# An antibody Fv against a plant cysteine proteinase inhibitor

A tryptophan in a loop of the target, a cysteine proteinase inhibitor from a flowering plant, is the most distinctive residue of this site. The site also takes in neighboring strands, a helix and the N-terminal region. All structures and effects described here come from computation, with no experimental measurement.

Target sequence: MAEANGERPARKLGGVRDAPAGRENDLEAIELARFAIAEHNSKTNAMLEFERLVKVRQQVVAGTMHHFTVEVKEAGGAKKLYEAKVWEKVWENFKQLQSFEPVGDAAAA

Starting Fv: VH: EVKLEESGGGLVQPGGSMKLSCVASGFTFSKVAINWVRQSPEKGLEWVAEIQIYQYGDVTYYAESVKGRFTISSDKSKRSVYLQMNNLRAEDTGIYFCSLMNKNGGYWGQGTLVTVSS VL: QAVVTQESALTTSPGETVTLTCRSSTGAITTSNVVNWVQEKPDHLFTGLIGGISNRTPGVPARFSGSLIGDKAALTITGAQTDDEAIYFCALRTEFYWVFGGGTKLTVL

Predicted complex (target, then binder):
């Protein structure tokens, strides 16, 4: 994954783990998902609107890698699923969108 | 005012177990990293474990010397961080501090003494 | 892996300016690093003074300041007081964890 801000990519220490059930309604998780959409829109001049947070997972890196499956509304009203990765280092108030990809070969929803 | 208060230390035999607690107040108990740090005459200050606290789930880290034996966890409703210590060794003896350290400053509790002795 | 090195002891006098330094074995400390300076007084009373490079913990007196000097982090006490006699630790954030120096014993005569 290419890094957008010039810092080295997050080094991974473990696999991706599902958050406990019901965390898709957590306001803090939704706030981070909205951040990801806003960053994507800004960088790509897109107009995606947040609809709902579908899935939340975490990964141990240098900090935390948040993995979100989000449903968005595209211009024109169509709804699509995306996978977003947000890297966060809480001790330095740092967060960064690492990737924002359509749910690719329709393997997950 | 940020406040961290440790408890749960005491005397334990090698191979034994002990659980430390840290109660936090005066800051939002989310999007923070809380650390356990221990002090001994032989090694000075030594980082032990970290928990990065999120409302939806935590991410944890451990020093190699304690990995597999110690578990850091949180209870967000009690604003508490715990350190479960198993299979304790003499070299785990020290004063254990709960600490919040970041780019804006640092806060430390008063410490709790753990003595591992036969 | 990283070793953090500090002066073992320094002596100053009331009213003087004294600077303590903190060096990393892995390379220069820069504005992209996070350092914490911590004061230890009897009986194991720890007070966080500085975070990042130069940010004072709220409530810490202005006579304590943090900076970079060359490739080292520095703590400067401007107008030292007799009750500044203490041990001062530097903690450096690596990618994954904190590394502490051995501490500097500051004597104020």
């Amino acid at each position: 994954m290419a890094e957008a801000n010039g810092e080295r990519p997050a080094r991974k220490l473990g696999g991706v783990r599902d958050a406990p059930a019901g965390r898709e309604n957590d306001l803090e998780a939704i706030e981070l998902a909205r951040f990801a959409i806003a960053e994507h829109n800004s960088k790509t001049n897109a107009m995606l609107e947040f609809e709902r947070l579908v899935k939340v997972r975490q990964q141990v890196v240098a900090g935390t890698m948040h993995h979100f499956t989000v449903e968005v509304k595209e211009a024109g009203g169509a709804k699509k699923l995306y996978e977003a990765k947000v890297w966060e280092k809480v001790w330095e108030n740092f967060k960064q969108l690492q990737s924002f990809e359509p749910v690719g070969d329709a393997a997950a929803a | 005012e940020v406040k961290l208060e440790e408890s749960g230390g005491g005397l334990v035999q090698p191979g034994g177990s002990m659980k430390l607690s840290c109660v936090a107040s005066g800051f939002t108990f989310s999007k923070v990293a809380i650390n356990w740090v221990r002090q001994s005459p032989e090694k000075g200050l030594e980082w032990v474990a970290e928990i990065q606290i999120y409302q939806y789930g935590d991410v944890t880290y451990y020093a190699e010397s304690v990995k597999g034996r110690f578990t850091i966890s949180s209870d967000k409703s009690k604003r508490s961080v715990y350190l479960q210590m198993n299979n304790l060794r003499a070299e785990d003896t020290g004063i254990y501090f709960c600490s919040l350290m970041n780019k804006n400053g640092g806060y430390w509790g008063q410490g709790t003494l753990v003595t591992v002795s036969s | 892996q990283a070793v953090v090195t500090q002066e073992s002891a320094l002596t100053t006098s009331p009213g003087e300016t004294v600077t303590l330094t903190c060096r990393s074995s892995t390379g220069a400390i820069t504005t992209s690093n996070v350092v914490n300076w911590v004061q230890e007084k009897p009986d194991h009373l720890f007070t966080g003074l500085i975070g990042g490079i130069s940010n004072r913990t709220p409530g810490v007196p202005a006579r304590f300041s943090g900076s970079l000097i060359g490739d080292k982090a520095a703590l400067t006490i401007t107008g030292a007081q007799t009750d500044d006699e203490a041990i001062y630790f530097c903690a450096l954030r690596t990618e994954f964890y904190w590394v502490f120096g051995g501490g500097t014993k500051l004597t104020v005569l």

Numbering is sequential along each chain. Antibody residues are labeled heavy or light, and unlabeled residues belong to the target. That tryptophan, W91, initially lies against heavy N102 and light R93. Each mutant is built on and compared with the template, the best design up to that point.

## The CDR-H2 and CDR-H3 loops

Heavy V59N + K103N replaces a valine resting on Q58, V60 and T64 and a lysine lying along E92 and N93. Predicted affinity decreases sharply, and the starting template stays. Heavy N59 hydrogen-bonds to T64, but the valine's packing is gone, and heavy N103 loses N93. Reduced packing may be the cause, though either mutation could be responsible.

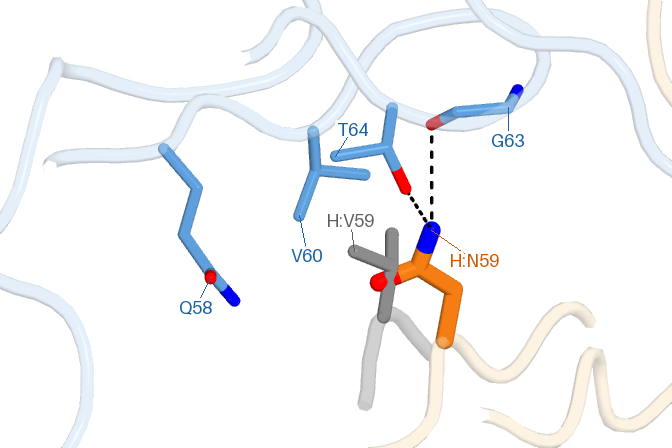
Heavy V59N beside Q58, V60, G63 and T64, with the old side chain gray, the new one orange and target residues blue. These views use one predicted model apiece and draw its polar contacts as dashes; the text goes by what most predictions agree on, which may be fewer bonds.

In heavy Q55W + G57L, the original glutamine touches E28 and bonds through its backbone to R23 and E28, while the glycine's backbone bonds to Q58. The pair is expected to enhance affinity and becomes the template. Heavy W55 spreads over D26, E28, A29, L32 and H66, and heavy L57 adds packing on P20 and Q58. Both plausibly bury more surface, outweighing hydrogen bonds lost nearby.

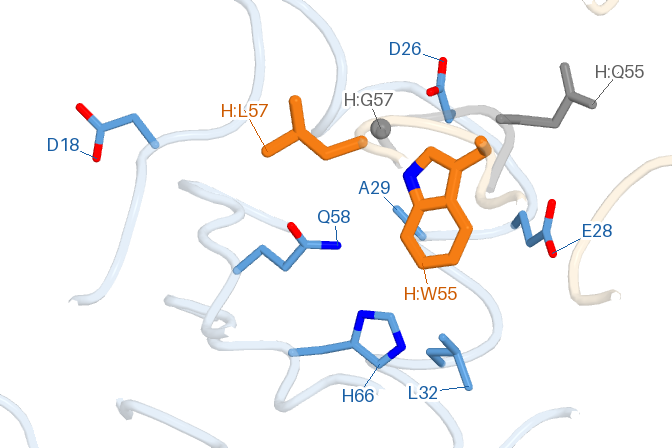
Heavy Q55W + G57L with D26, E28, A29, L32, Q58 and H66.

Heavy D58P removes an aspartate that only grazes Q58. Predicted affinity increases, so the proline is carried forward. Its backbone accepts a hydrogen bond from R17, and heavy W55 now reaches F68. Proline may hold CDR-H2 in a suitable shape.

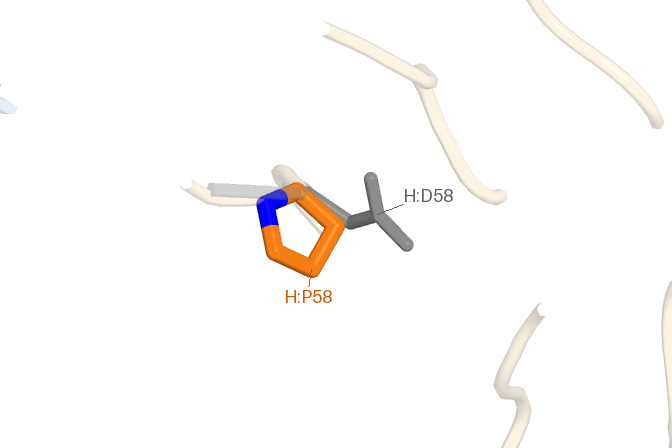
Heavy D58P, with no target residue near enough to be drawn.

## CDR-H1 and its surroundings

Heavy K31R + light V35A changes a lysine now salt-bridged to E88 and a valine without steady target contact. The combination is predicted to be helpful and joins the template. Heavy R31 keeps the bridge and reaches L32, although it sits near the like-charged K95, and heavy W55 gains a hydrogen bond to the R23 backbone. Arginine's reach may help, but light A35, still out of contact, could act indirectly.

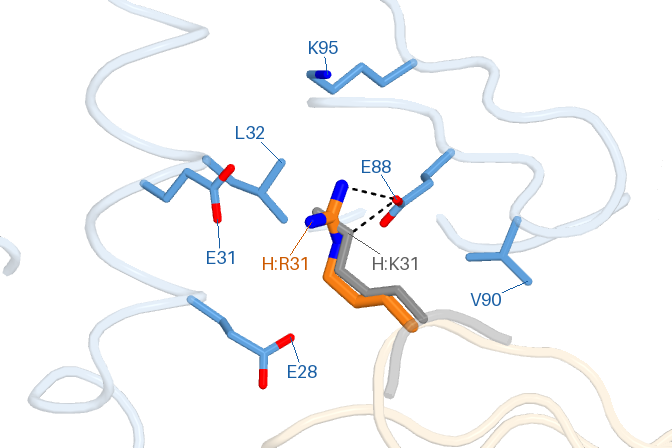
Heavy K31R among E28, L32, E88, V90 and K95.

Heavy R31V + Y54L exchanges that arginine, on L32 and E88, and a tyrosine covering T64, H66 and V90. A large decrease in affinity is predicted, and neither is kept. Heavy V31 touches only V90 and heavy L54 only T64. Losing both the salt bridge and the ring's coverage probably accounts for it.

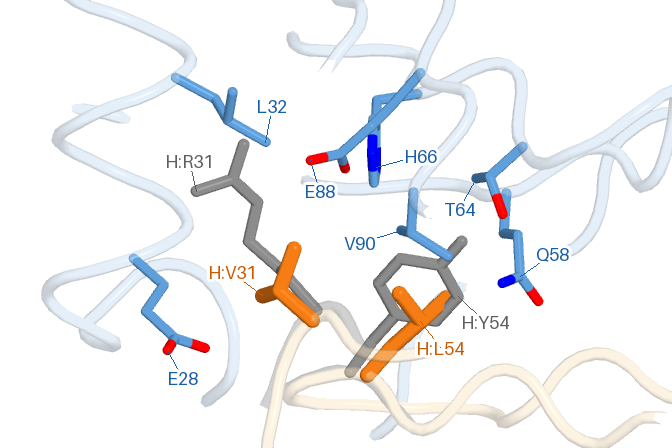
Heavy R31V + Y54L near L32, T64, H66, E88 and V90.

Heavy S30P acts on a serine hydrogen-bonded to E28. It is predicted to be very harmful and is dropped. Proline touches E28 but cannot donate a hydrogen bond, and heavy W55 loses contacts with R23 and F68. The missing donor, a constrained backbone or both could be at fault.

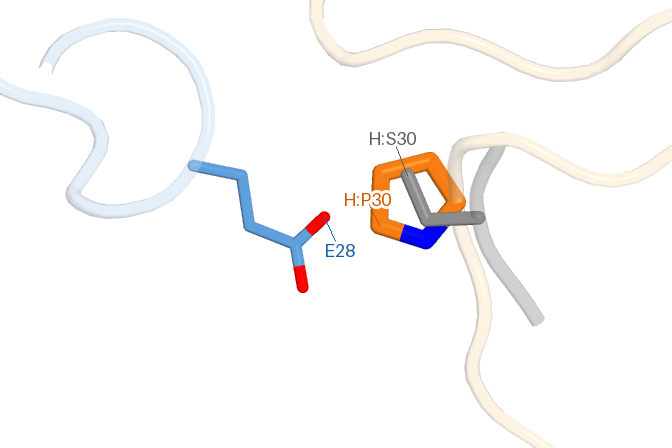
Heavy S30P next to E28.

## CDR-H3, CDR-H2 and CDR-L3

Heavy N104T alters an asparagine that scarcely reaches N93. Predicted affinity is essentially unchanged, and the template stands. Threonine is just as peripheral, so little seems to be at stake in this exchange.

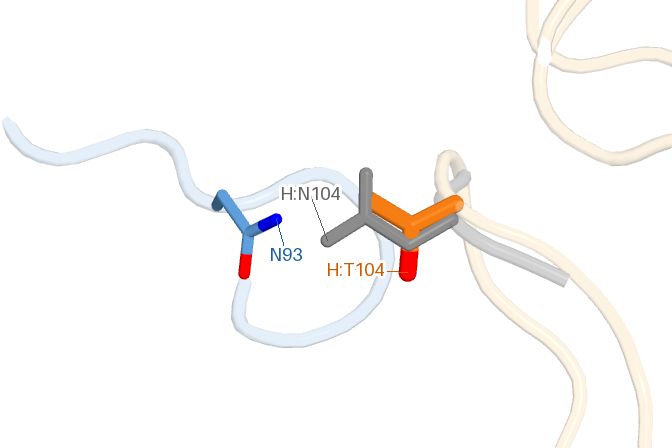
Heavy N104T next to N93.

Heavy Q52F + W55I replaces a glutamine on V90 and W91 and the tryptophan stretching from R23 across the helix to H66 and F68. The mutant is expected to reduce affinity greatly and is discarded. Heavy F52 adds G63, but heavy I55 retains only R23, D26 and E28. Isoleucine is probably too small to span this patch, although the phenylalanine may share the cost.

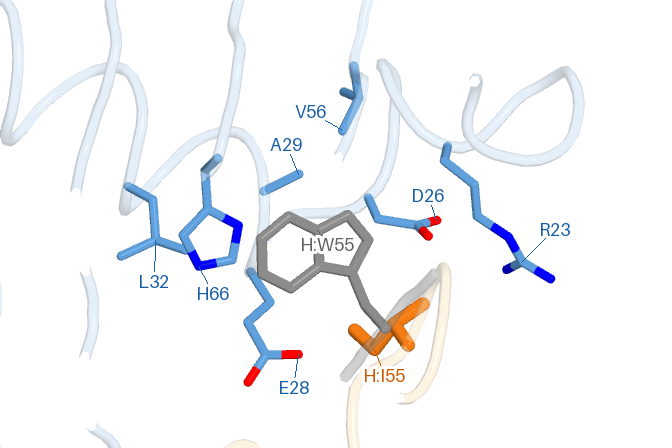
Heavy W55I with R23, D26, E28, A29, L32 and H66.

With heavy L57A + light F96W, the residues exchanged are a leucine on R17, P20 and Q58 and a phenylalanine on R11, L13 and A62. Predicted affinity decreases, leaving the template in place. Heavy A57 keeps only the backbone bond to Q58, while light W96 trades R11 and L13 for K12 and V61. Lost hydrophobic contact on either side could explain the decline.

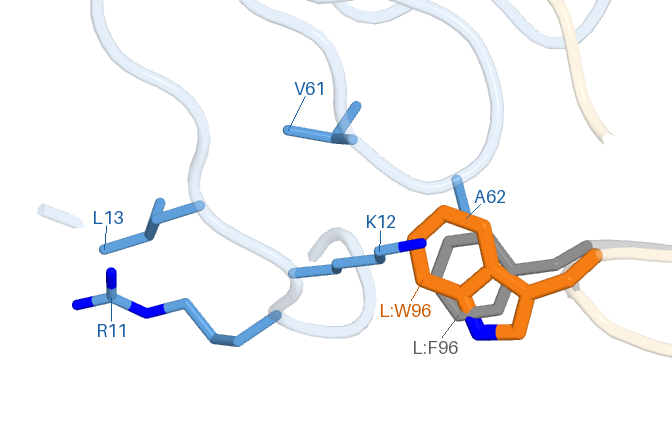
Light F96W among R11, K12, L13, V61 and A62.

Heavy W55F + P58D changes the tryptophan, which contacts R23, the helix, H66 and F68, and the proline bonded to R17. This is predicted to be harmful and is not retained. Heavy F55 covers much of the same patch, but loses packing on R23 and F68 and the bond to the R23 backbone, having no ring NH to donate. Heavy D58 still bonds to R17, suggesting that proline's advantage lies in loop shape more than in that bond.

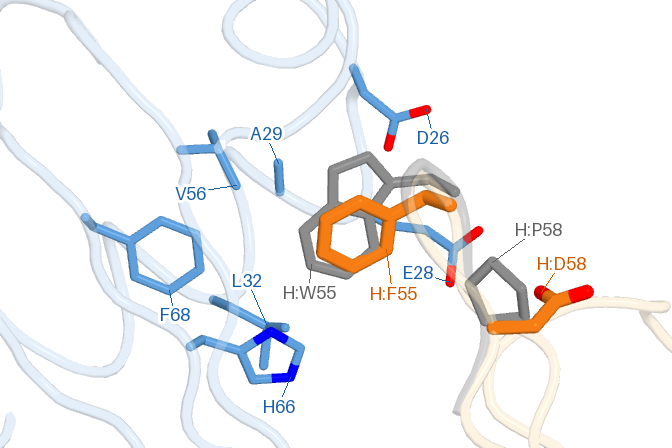
Heavy W55F + P58D with D26, E28, A29, L32, H66 and F68.

Heavy S30R + light F96Y revisits the serine bonded to E28 and the phenylalanine against R11, L13 and A62. Predicted affinity decreases steeply, and both are set aside. Heavy R30 forms a salt bridge with E28 and light Y96 bonds to the R11 backbone, yet heavy L57 leaves P20 and Q58, and heavy W55 loses its bond to the R23 backbone. The new polar contacts may come at the expense of CDR-H2's fit.

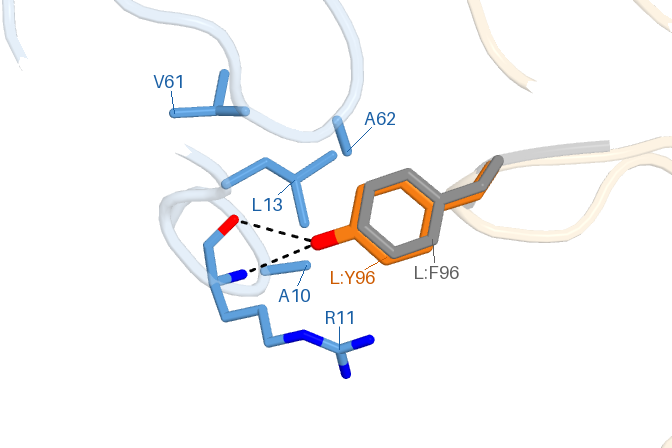
Light F96Y beside A10, R11, L13, V61 and A62.

## CDR-H2 against the target's strands

Heavy Y54T + Y56H replaces two tyrosines. The first covers T64, H66 and V90, and the second lies against A19, R23, V56, Q58 and H66, hydrogen-bonding to the histidine. The pair is predicted to be strongly harmful and is rejected. Heavy T54 makes no steady contact and heavy H56 engages only Q58, so the smaller side chains apparently leave the strands poorly covered.

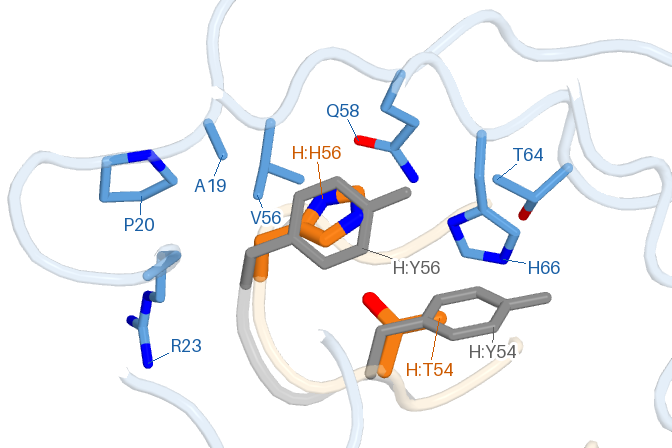
Heavy Y56H + Y54T with A19, R23, V56, Q58, T64 and H66.

Heavy Y54H + light R93A changes the tyrosine on T64, H66 and V90 and the arginine against W91. It is expected to reduce affinity substantially, so the template is unchanged. Both new residues merely brush the target, and the antibody shifts position. Weakening two supports together may unseat it.

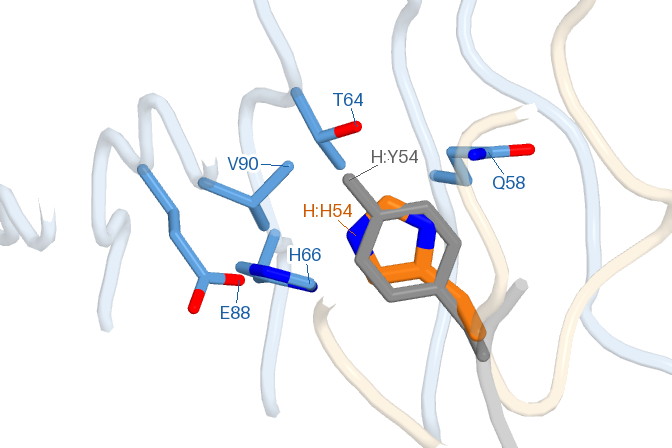
Heavy Y54H near Q58, T64, H66, E88 and V90.

Heavy Y56G + L57H substitutes the tyrosine bonded to H66 and the leucine over R17, P20 and Q58. Predicted affinity decreases, and the mutant goes no further. Heavy H57 preserves the leucine's packing and adds bonds to R17 and the D18 backbone, whereas heavy G56 hardly reaches the target. The missing ring is the likelier cause, though it is not tested alone.

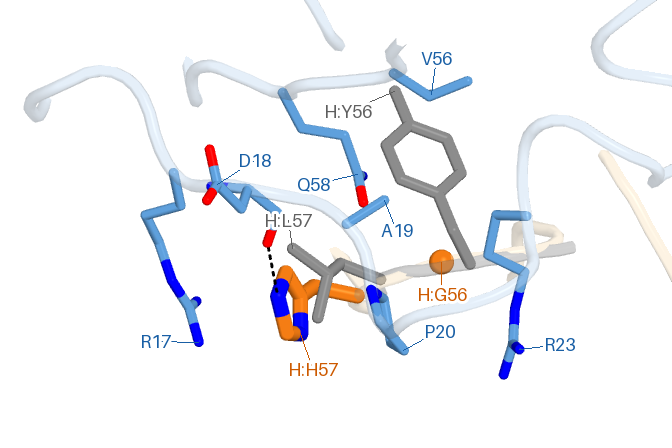
Heavy L57H + Y56G with R17, D18, P20, R23, V56 and Q58.

Heavy V59T alters a valine that now touches only V60. It is predicted to be harmless but brings no clear gain, and valine stays. Threonine keeps that contact and hydrogen-bonds to Q58 and T64. Unlike the earlier asparagine, it preserves valine's branched shape, which may explain why it is tolerated.

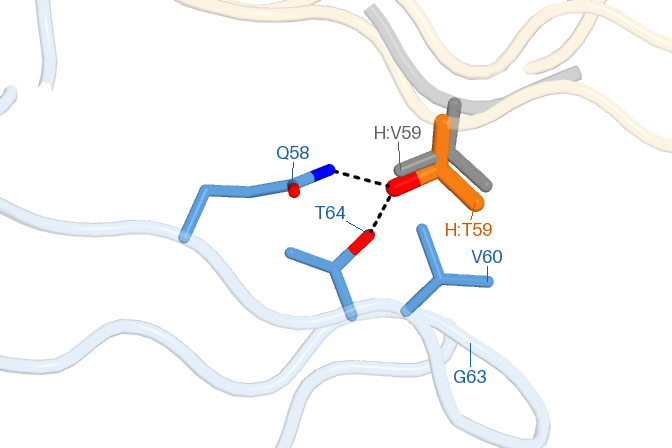
Heavy V59T beside Q58, V60, G63 and T64.

Heavy L57G removes the side chain lying on R17, P20 and Q58. The reversion is expected to reduce affinity, so leucine remains. The backbone bond to Q58 survives, but the packing disappears, and heavy W55 and Y56 each lose contact of some kind with R23. This single mutation supports a contribution from leucine itself, perhaps partly through positioning its neighbors.

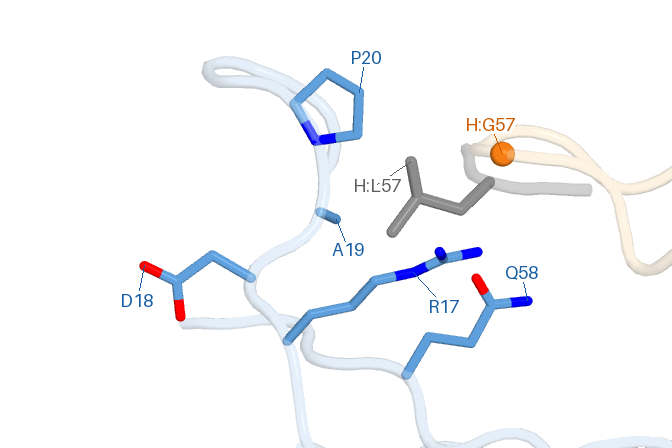
Heavy L57G with R17, D18, A19, P20 and Q58.

## The interface as a whole

The best design carries heavy K31R + Q55W + G57L + D58P and light V35A. Its predicted affinity is far higher than that of the starting Fv, and its interface is modeled with confidence.

Final Fv: VH: EVKLEESGGGLVQPGGSMKLSCVASGFTFSRVAINWVRQSPEKGLEWVAEIQIYWYLPVTYYAESVKGRFTISSDKSKRSVYLQMNNLRAEDTGIYFCSLMNKNGGYWGQGTLVTVSS VL: QAVVTQESALTTSPGETVTLTCRSSTGAITTSNVANWVQEKPDHLFTGLIGGISNRTPGVPARFSGSLIGDKAALTITGAQTDDEAIYFCALRTEFYWVFGGGTKLTVL

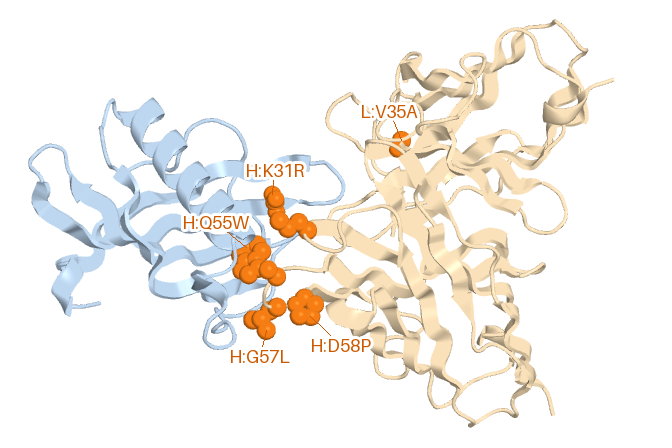
The final complex, with the target pale blue, the antibody pale orange and the side chains that differ from the start as orange spheres.

The predictions favor a broad aromatic surface on CDR-H2: heavy W55 across R23, the helix and F68, with heavy Y54 and Y56 over the strands around H66. Beside them, they favor a side chain that packs on P20 and Q58 at heavy 57, proline at heavy 58, and valine or threonine at heavy 59. The acidic E28 and E88 appear well matched by a small hydrogen-bond donor at heavy 30 and a long basic residue at heavy 31.

The best design also keeps heavy Q52, N102 and K103 and light R93 around W91, and light E95 and F96 against R11, though none of these is tested alone. The models argue against proline at heavy 30 and glycine at heavy 57 and, on evidence from paired mutations, against shrinking the CDR-H2 aromatics or accepting a new polar contact at the cost of existing packing.